Reading a nanobody interface on RuvC

The starting design is a 114-residue nanobody that lies against a largely helical face of its target, RuvC from Pseudomonadota, an enzyme that cuts DNA crossover junctions. All structures here are computed models, and the binding outcomes are predictions drawn from them, not measurements.

Target: MAAPIRILGLDPGLRKTGWGIILSEGSKLGFVACGCVESDEKRTLAERLRQLHDGLAGVIAAWTPDEAAVEETFVNRDPQSALKLGQARGIALVVPALAGLSVAEYAANLVKKTVVGVGHADKKQVQMMIRVLLPKAETTSADAADALAVAICHAQHRGMRNLAVQMRAGGSPV

Starting design: QVQLVETGGGLVQPGGSLRLSCTASGFTFSFAAMTWYRQAPGKQRELVAVISSSGSNTNYTDSVRGRFTISRDNTKNMVYLQMNSLKPEDTAVYYCNVGYSGSWGQGTQVTVSS

Here is the predicted structure of the unmutated complex.
């Protein structure tokens, strides 16, 4: 029997990083909290990354998740935008890792497929599903809804990942 | 393991109605949202409707809103799709699933043809 766990999902962005926390117990999902961490556009990049770092560290301290999941995002249109997203994504990875959490990464299309159940799902369908799957969520922003979707994706995939790692006869740990 | 059995499909004329049923097992049904999908020939499987674990929240894709109704009976581990005002573009194999499960039943064929 899998014990209930809290999963932190992250939707990285330099201006806004969405975060969402769910409780997962087998097929049962519960809403815990969600929101956004923002950085001030008028500050230097280093100051903005620190704002994201401090905000995410505060979320982890307040809500004590057990595992973290971060969306992998490809941006092909503008090298400057892709670089800034990568830097924000780096913060979203390192903060939970520094807190001792395992950190999984999921492609955007896998997140959408997991939540909606079809491979060509769009963001509108993801938000539609979140409202039904987590009815107590007060998602006032798309970033928070997307972060909850990442958490749900992790809830679905974490069992097979853990099982694959631990499938060794004779008790050899991995 | 999750097992899903869809029934109730058939051949119907445009404007007609059908009621699909899905029996689900291998998980705690009352804890899980349930979803209907469909796959038309040569097309990808698409979302149709979703219902929360309690049955109190539902949602639909735009093409079926107002015509289809999803419901559930947690005492029987059943989910239903009432389809009214059927159109030829509703022709597809219909599947139920437990949210984001990777397991699929065989589905039930709905054919709307004059």
């Amino acid at each position: 029997m899998a014990a209930p766990i809290r999963i932190l999902g992250l939707d990285p962005g330099l201006r806004k990083t969405g975060w969402g926390i769910i409780l997962s117990e087998g097929s049962k999902l519960g809403f815990v909290a969600c929101g956004c961490v923002e950085s001030d556009e008028k500050r230097t990049l280093a100051e903005r990354l620190r704002q994201l770092h401090d905000g995410l560290a505060g979320v982890i301290a307040a809500w004590t998740p057990d595992e973290a999941a971060v969306e992998e995002t490809f941006v092909n249109r503008d090298p400057q935008s892709a670089l800034k997203l990568g830097q924000a994504r780096g913060i979203a990875l390192v903060v939970p890792a520094l807190a001792g959490l395992s950190v999984a990464e999921y492609a955007a299309n896998l997140v959408k497929k997991t939540v909606v159940g079809v491979g060509h799902a769009d963001k509108k369908q993801v938000q539609m599903m979140i409202r039904v799957l987590l009815p107590k969520a007060e998602t006032t922003s798309a970033d928070a809804a997307d972060a909850l979707a990442v958490a749900i994706c992790h809830a679905q995939h974490r069992g097979m990942r853990n099982l694959a790692v631990q499938m060794r006869a004779g008790g050899s740990p991995v | 393991q999750v097992q899903l059995v869809e029934t109730g499909g058939g051949l119907v004329q445009p404007g007609g109605s059908l009621r699909l049923s899905c029996t689900a097992s291998g998980f705690t049904f009352s804890f899980a949202a349930m979803t209907w999908y469909r796959q038309a020939p040569g097309k990808q499987r698409e979302l149709v409707a979703v219902i929360s674990s309690s049955g109190s929240n539902t949602n639909y894709t735009d093409s079926v809103r107002g015509r289809f109704t999803i419901s559930r009976d947690n005492t029987k581990n059943m989910v239903y799709l009432q389809m009214n005002s059927l159109k030829p573009e509703d022709t597809a194999v219909y599947y139920c699933n437990v949210g984001y499960s990777g397991s699929w039943g065989q589905g039930t064929q709905v054919t709307v043809s004059s």

Numbering runs sequentially along each chain and follows no antibody scheme. The binder's framework supplies much of the contact. Its Tyr37 hydrogen-bonds to the backbone of target Val116, Gln44 and Arg45 meet target His120, Leu47 rests on target Val116, Met128 and Met129, and Asp62 forms a salt bridge with target Lys124. Among the binding loops, CDR1 reaches target Lys28, CDR2 covers target Met128, Met129 and Val132, and CDR3 meets target Gln156. Each mutant is compared with the parent sequence, meaning the best design so far.

Mutant 1. Binder Ser52 only grazes target Val132, and binder Ser101 makes no lasting contact. What happens with Ser52 to Phe and Ser101 to Lys? Prediction: the computed affinity falls sharply. The model finds no reliable placement for the binder, so there are no new contacts to explain the loss. The parent sequence stays.

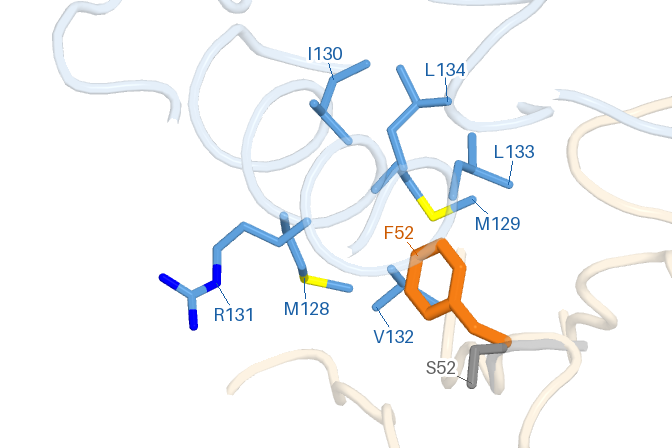
Ser52 to Phe, overlaid on the parent's pose near target Met129, Val132 and Leu133, with the old side chain gray, the new one orange and target residues blue. The close-ups each come from a single predicted structure, whose polar contacts are dashed; only those that persist from model to model count as bonds in the text.

Mutant 2. Binder Phe31 lies against target Lys28, and binder Asn59 against target Met128. How do Phe31 to Leu and Asn59 to Leu fare? Prediction: a large fall in modelled affinity, with no dependable pose. One mutation removes an aromatic ring and the other a polar amide; either could matter, and neither is kept.

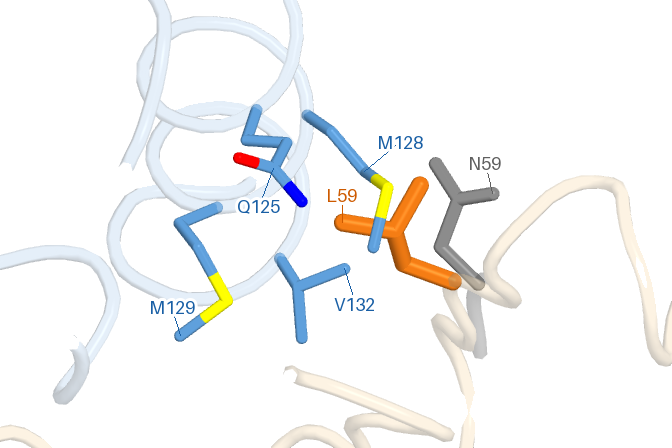
Asn59 to Leu, overlaid on the parent's pose near target Gln125, Met128 and Val132.

Mutant 3. Binder Val50 sits on target Met129 and Val132, while Ser52 brushes the same valine. What follows from Val50 to Leu with Ser52 to Asn? Prediction: the expected affinity falls steeply. The binder's position becomes uncertain. Leucine's longer reach may crowd a snug site, though the asparagine could also be responsible. Both are dropped.

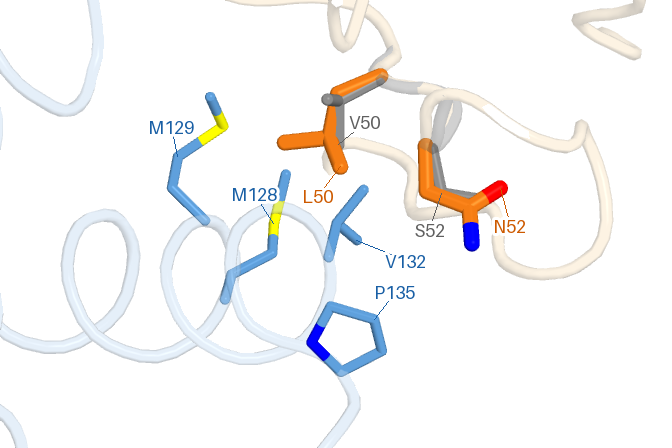
Val50 to Leu and Ser52 to Asn, overlaid on the parent's pose near target Met129, Val132 and Pro135.

Mutant 4. Again the binder's Ser52 is just within reach of target Val132, and its Ser101 has no regular partner. What about Ser52 to Lys and Ser101 to Gly? Prediction: modelled affinity falls far below that of the parent sequence, which stands. No trustworthy pose emerges. A charge beside a nonpolar patch or a floppier CDR3 could each be costly.

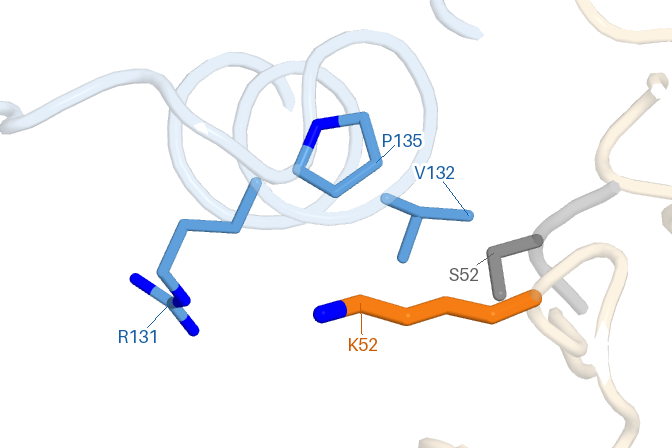
Ser52 to Lys, near target Arg131, Val132 and Pro135.

Mutant 5. Binder Gly99, in CDR3, has no persistent contact with the target. What does Gly99 to Ala do? Prediction: the computed affinity rises. The alanine lightly touches target Thr114, Val115, Val116, Gly117 and Met129, and binder Thr35 now packs against Met129. The added methyl group probably fills a small gap and may steady the loop. This mutant becomes the parent sequence.

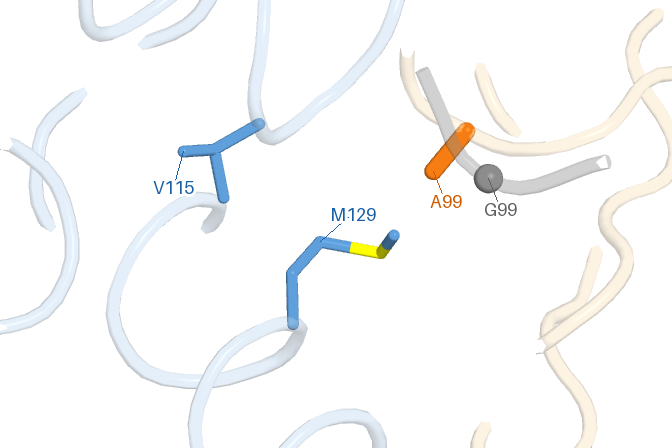
Gly99 to Ala, near target Val115 and Met129.

Mutant 6. Binder Ser52 still skims target Val132. Binder Tyr100 nestles among target Leu29, Thr114, Ile152 and Gln156, its backbone hydrogen-bonding to Gln156. How do Ser52 to His and Tyr100 to Phe turn out? Prediction: a rise in modelled affinity. His52 rests on target Val132 and Pro135. Phe100 keeps the tyrosine's packing partners and adds target Val115 and Leu133, though the hydrogen bond goes, as does binder Thr35's contact with Met129. A ring without a hydroxyl plausibly suits this greasy pocket, but the credit cannot be divided. Both mutations are carried forward.

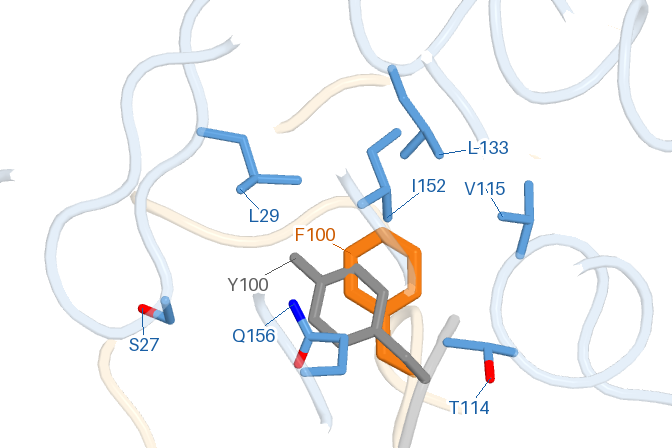
Tyr100 to Phe, among target Leu29, Thr114, Val115, Leu133, Ile152 and Gln156.

Mutant 7. Binder Val50 covers target Met129 and Val132, and binder Asn59 leans on target Met128. What comes of Val50 to Leu with Asn59 to His? Prediction: the expected affinity falls heavily, and the model cannot settle on a pose. Leu50 has now featured in two large losses, which hints at poor fit, although it is not tested alone. The parent sequence is unchanged.

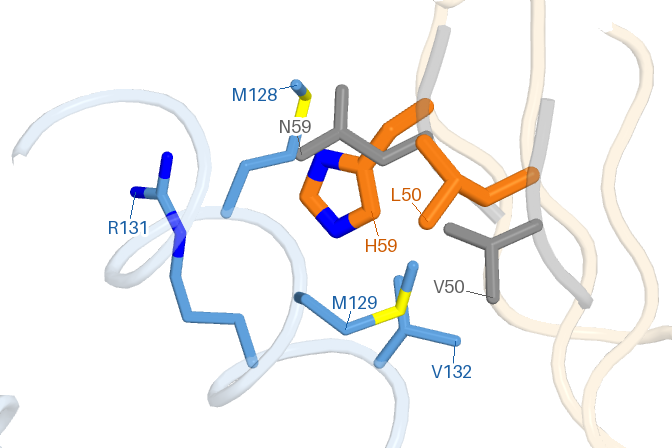
Val50 to Leu and Asn59 to His, near target Met128, Met129 and Val132.

Mutant 8. Binder Ala33 just reaches target Leu133, which also lines the pocket holding binder Phe100. What is the effect of Ala33 to Phe and Phe100 to Tyr? Prediction: modelled affinity falls a long way. No convincing complex forms. Since earlier designs accommodate Tyr100, the bulky ring at 33 is the likelier source of disruption. Neither is retained.

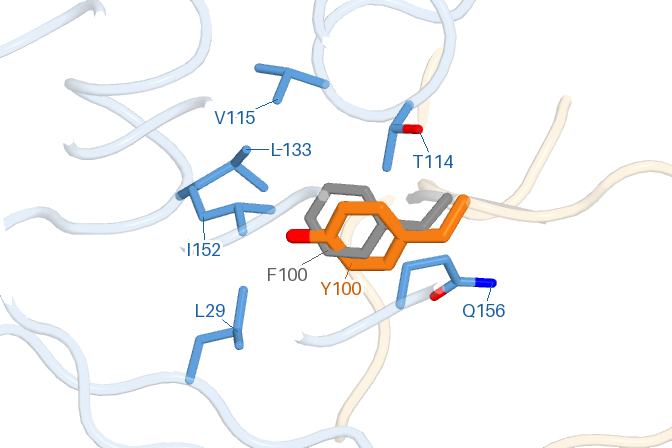
Phe100 to Tyr, near target Leu29, Val115, Leu133 and Ile152.

Mutant 9. Binder Val50 contacts target Met129 and Val132, and binder Asn57 lies on target Pro135. Where do Val50 to Asp and Asn57 to Gln lead? Prediction: a steep fall in computed affinity. The binder adopts a different pose, in which Asp50 grazes the target's Arg50 and Gln57 has no stable partner. The original nonpolar patch probably cannot accommodate a carboxylate. The mutant is set aside.

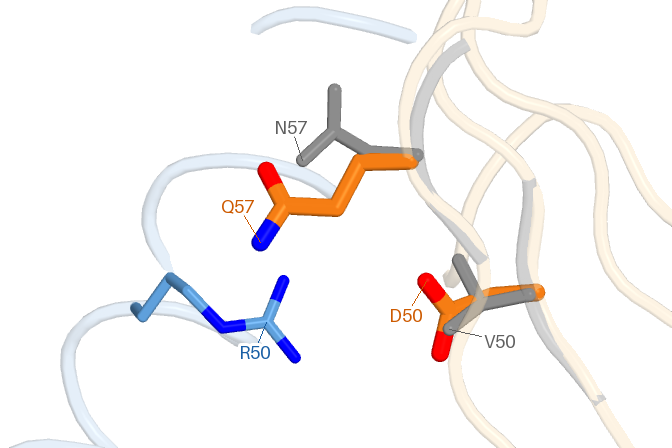
Val50 to Asp and Asn57 to Gln, with the old binder overlaid on the new pose near target Arg50.

Mutant 10. Binder Ala32 makes no consistent contact, while Phe100 fills the pocket around target Leu29, Val115, Leu133 and Ile152. How do Ala32 to Leu and Phe100 to Tyr compare? Prediction: the expected affinity falls. Leu32 gains target Ser27, but Tyr100 packs only against target Thr114 and Gln156, and binder Asn57 leaves Pro135. The lost nonpolar packing may outweigh the new contact, so the parent sequence holds.

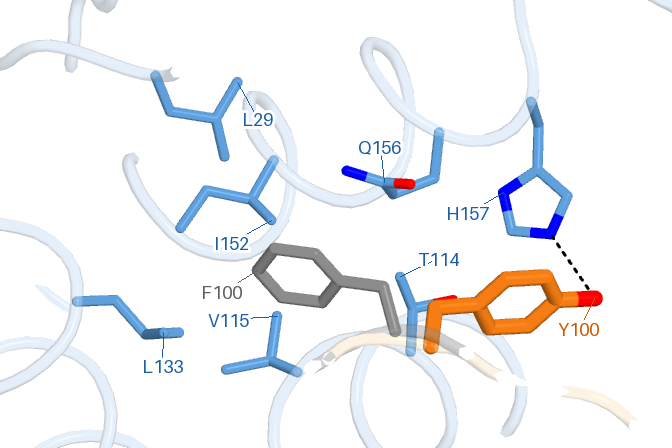
Phe100 to Tyr, near target Thr114, Leu133, Gln156 and His157.

Mutant 11. With binder Val50 seated on target Met129 and Val132, what does Val50 to Asp do alone? Prediction: modelled affinity falls sharply. The pose changes again, and Asp50 forms a salt bridge with the target's Arg50. This mutation is thus enough to displace the modelled binder, presumably because burying a charge against methionine and valine is expensive. The salt bridge does not compensate, and Val50 stays.

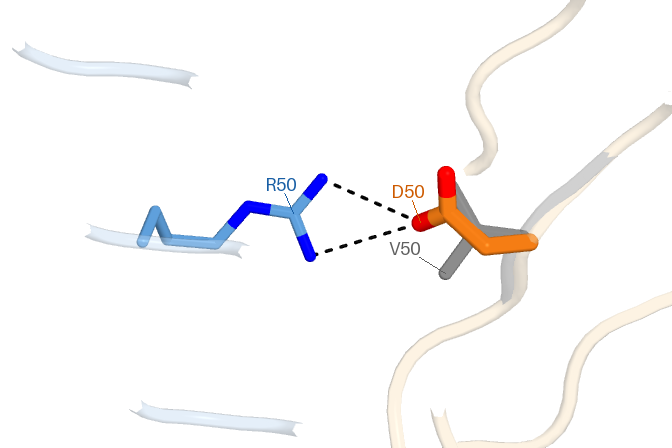
Val50 to Asp, with the old binder overlaid on the new pose near target Arg50.

Mutant 12. Binder Thr28 brushes target Ser27, and binder Asn59 rests on target Met128. What results from Thr28 to Asn and Asn59 to Tyr? Prediction: a fall in computed affinity. Both new residues keep the old partners. Binder Asn57 trades Pro135 for a hydrogen bond to the backbone of target Arg131, and binder Leu47 loses Met128, perhaps because the tyrosine disturbs packing there. The pair is discarded.

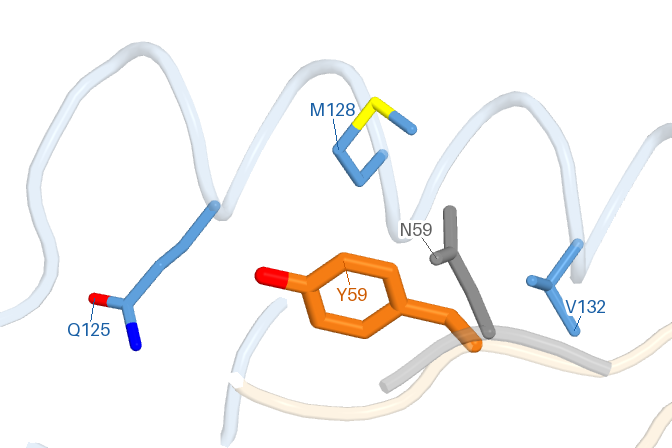
Asn59 to Tyr, near target Gln125, Met128 and Val132.

Mutant 13. Binder Ile51 and Thr58 each make glancing contact with target Val132. What happens with Ile51 to Leu and Thr58 to Leu? Prediction: the expected affinity falls greatly. Both leucines still only graze Val132, while binder Asn57 leaves Pro135 and hydrogen-bonds to the backbone of target Arg131 and Val132. These contacts do not explain so large a loss. The parent sequence remains.

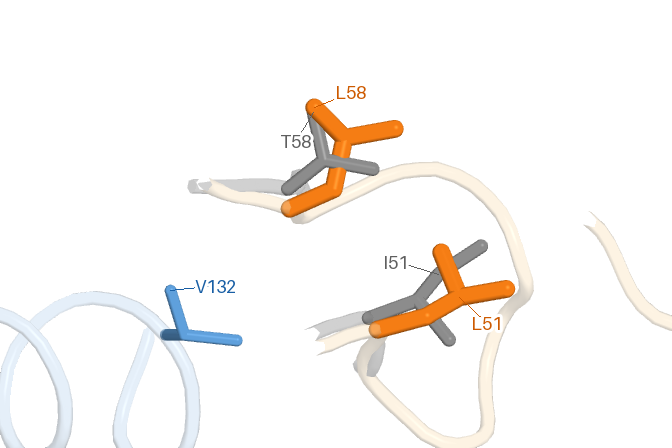
Ile51 to Leu and Thr58 to Leu, near target Val132.

Mutant 14. Binder Phe100 touches target Leu29, Thr114, Val115, Leu133, Ile152 and Gln156. How does Phe100 to Leu fare? Prediction: modelled affinity is essentially unchanged. Leu100 retains Val115, Ile152 and Gln156. Binder Asn59 gains a hydrogen bond to the backbone of target Met128, and Asn57 loses Pro135. The pocket appears to accept a sizeable nonpolar group without needing a ring. With no clear gain, Phe100 stays.

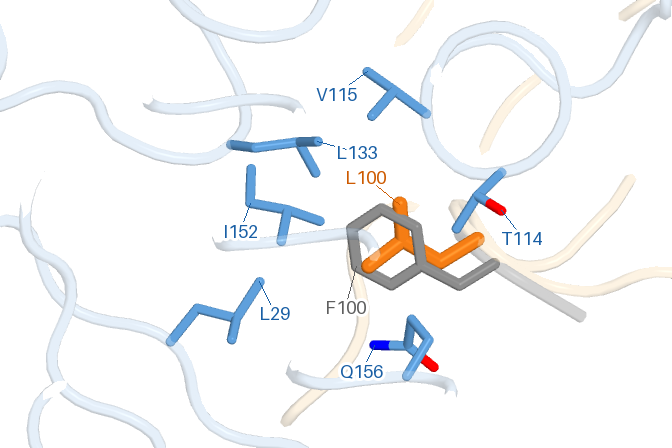
Phe100 to Leu, among target Leu29, Val115, Leu133, Ile152 and Gln156.

Mutant 15. Binder Asn57 meets target Pro135, and binder Asn59 meets target Met128. What about Asn57 to Tyr and Asn59 to Met? Prediction: a large fall in computed affinity. Tyr57 keeps Pro135 and Met59 spans Met128 and target Val132, but binder Leu47 loses target Met129. The larger side chains may unsettle the framework's fit, though the contacts give only a partial explanation. Neither is adopted.

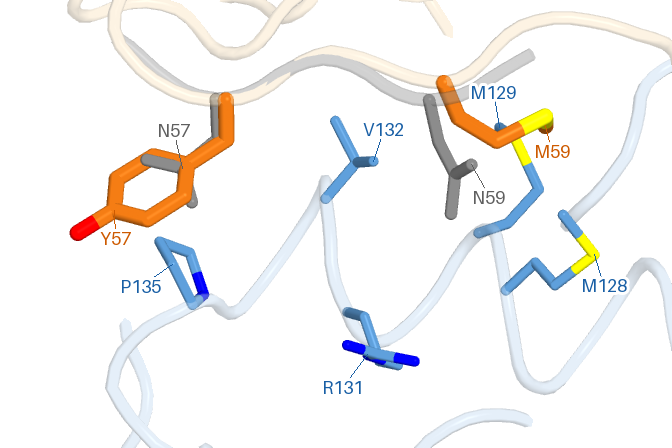
Asn57 to Tyr and Asn59 to Met, near target Met128, Met129, Val132 and Pro135.

Mutant 16. Binder Phe100 still occupies the pocket lined by target Leu29, Val115, Leu133 and Ile152. What does Phe100 to Ser do? Prediction: the expected affinity falls steeply. Ser100 reaches only target Thr114 and Gln156, and binder Asn57 swaps Pro135 for a hydrogen bond to the target's Arg131 backbone. Unlike leucine, a small polar residue probably leaves the greasy walls uncovered. The parent sequence is kept.

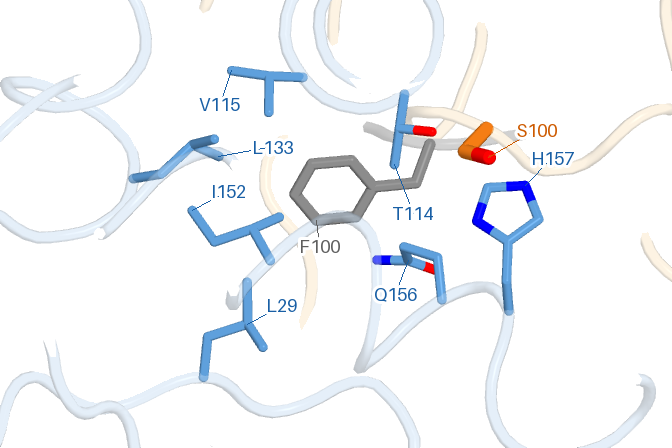
Phe100 to Ser, near target Thr114, Val115, Ile152 and Gln156.

Mutant 17. Binder Ala33 is at the edge of contact with target Leu133, and binder Asn57 sits on target Pro135. How do Ala33 to Val and Asn57 to Val turn out? Prediction: modelled affinity rises. Val33 packs against Leu133, and Val57 against target Val132. Binder Thr35 regains target Met129, and Asn59 hydrogen-bonds to the backbone of target Met128. Compact nonpolar side chains seem to fill space without crowding, though their separate effects are unknown. Both are kept.

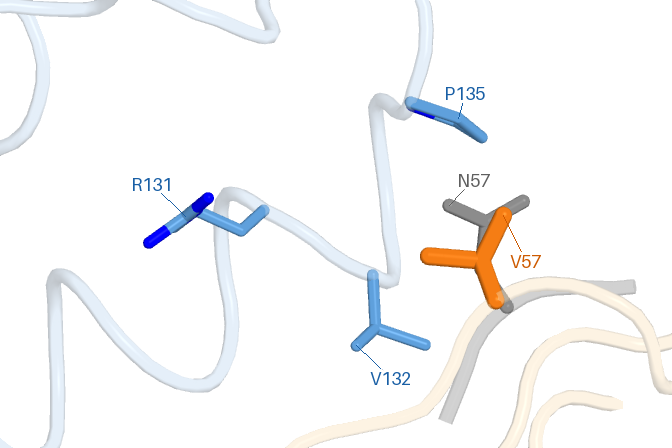
Asn57 to Val, near target Arg131, Val132 and Pro135.

Mutant 17 is the best design overall, with a confidently modelled interface and a predicted affinity far above the starting design's. It carries Ala33 to Val, Ser52 to His, Asn57 to Val, Gly99 to Ala and Tyr100 to Phe.

Final design: QVQLVETGGGLVQPGGSLRLSCTASGFTFSFAVMTWYRQAPGKQRELVAVIHSSGSVTNYTDSVRGRFTISRDNTKNMVYLQMNSLKPEDTAVYYCNVAFSGSWGQGTQVTVSS

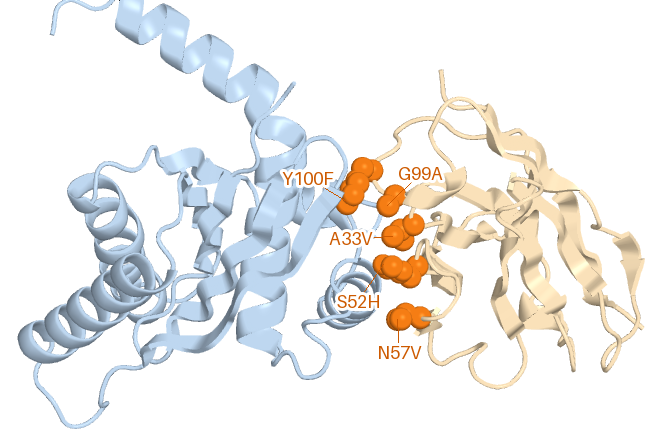
The final complex, with the target pale blue, the binder pale orange and side chains that differ from the start as orange spheres.

The predictions favor a binder that closely covers the target's nonpolar Met128, Met129, Val132 and Leu133. On the binder, that means valine at 50, a small alanine at 99 and a sizeable hydrophobic residue, Phe or Leu, at 100, reaching toward target Ile152. Val33, His52 and Val57 belong to the favored combination, though each is supported only as part of a pair. Binder Asn59 looks worth keeping, since every pair that replaces it lowers predicted affinity. Framework Tyr37, Gln44, Arg45, Leu47 and Asp62 provide anchoring contacts at both start and finish, but no mutant tests them.

The predictions argue most clearly against a negative charge at binder position 50 and a small polar residue at 100. More tentatively, they disfavor leucine at 50 and a bulky ring at 33. An added salt bridge or hydrogen bond is no guarantee here: the modelled gains come with modest changes that extend nonpolar packing while preserving the pose.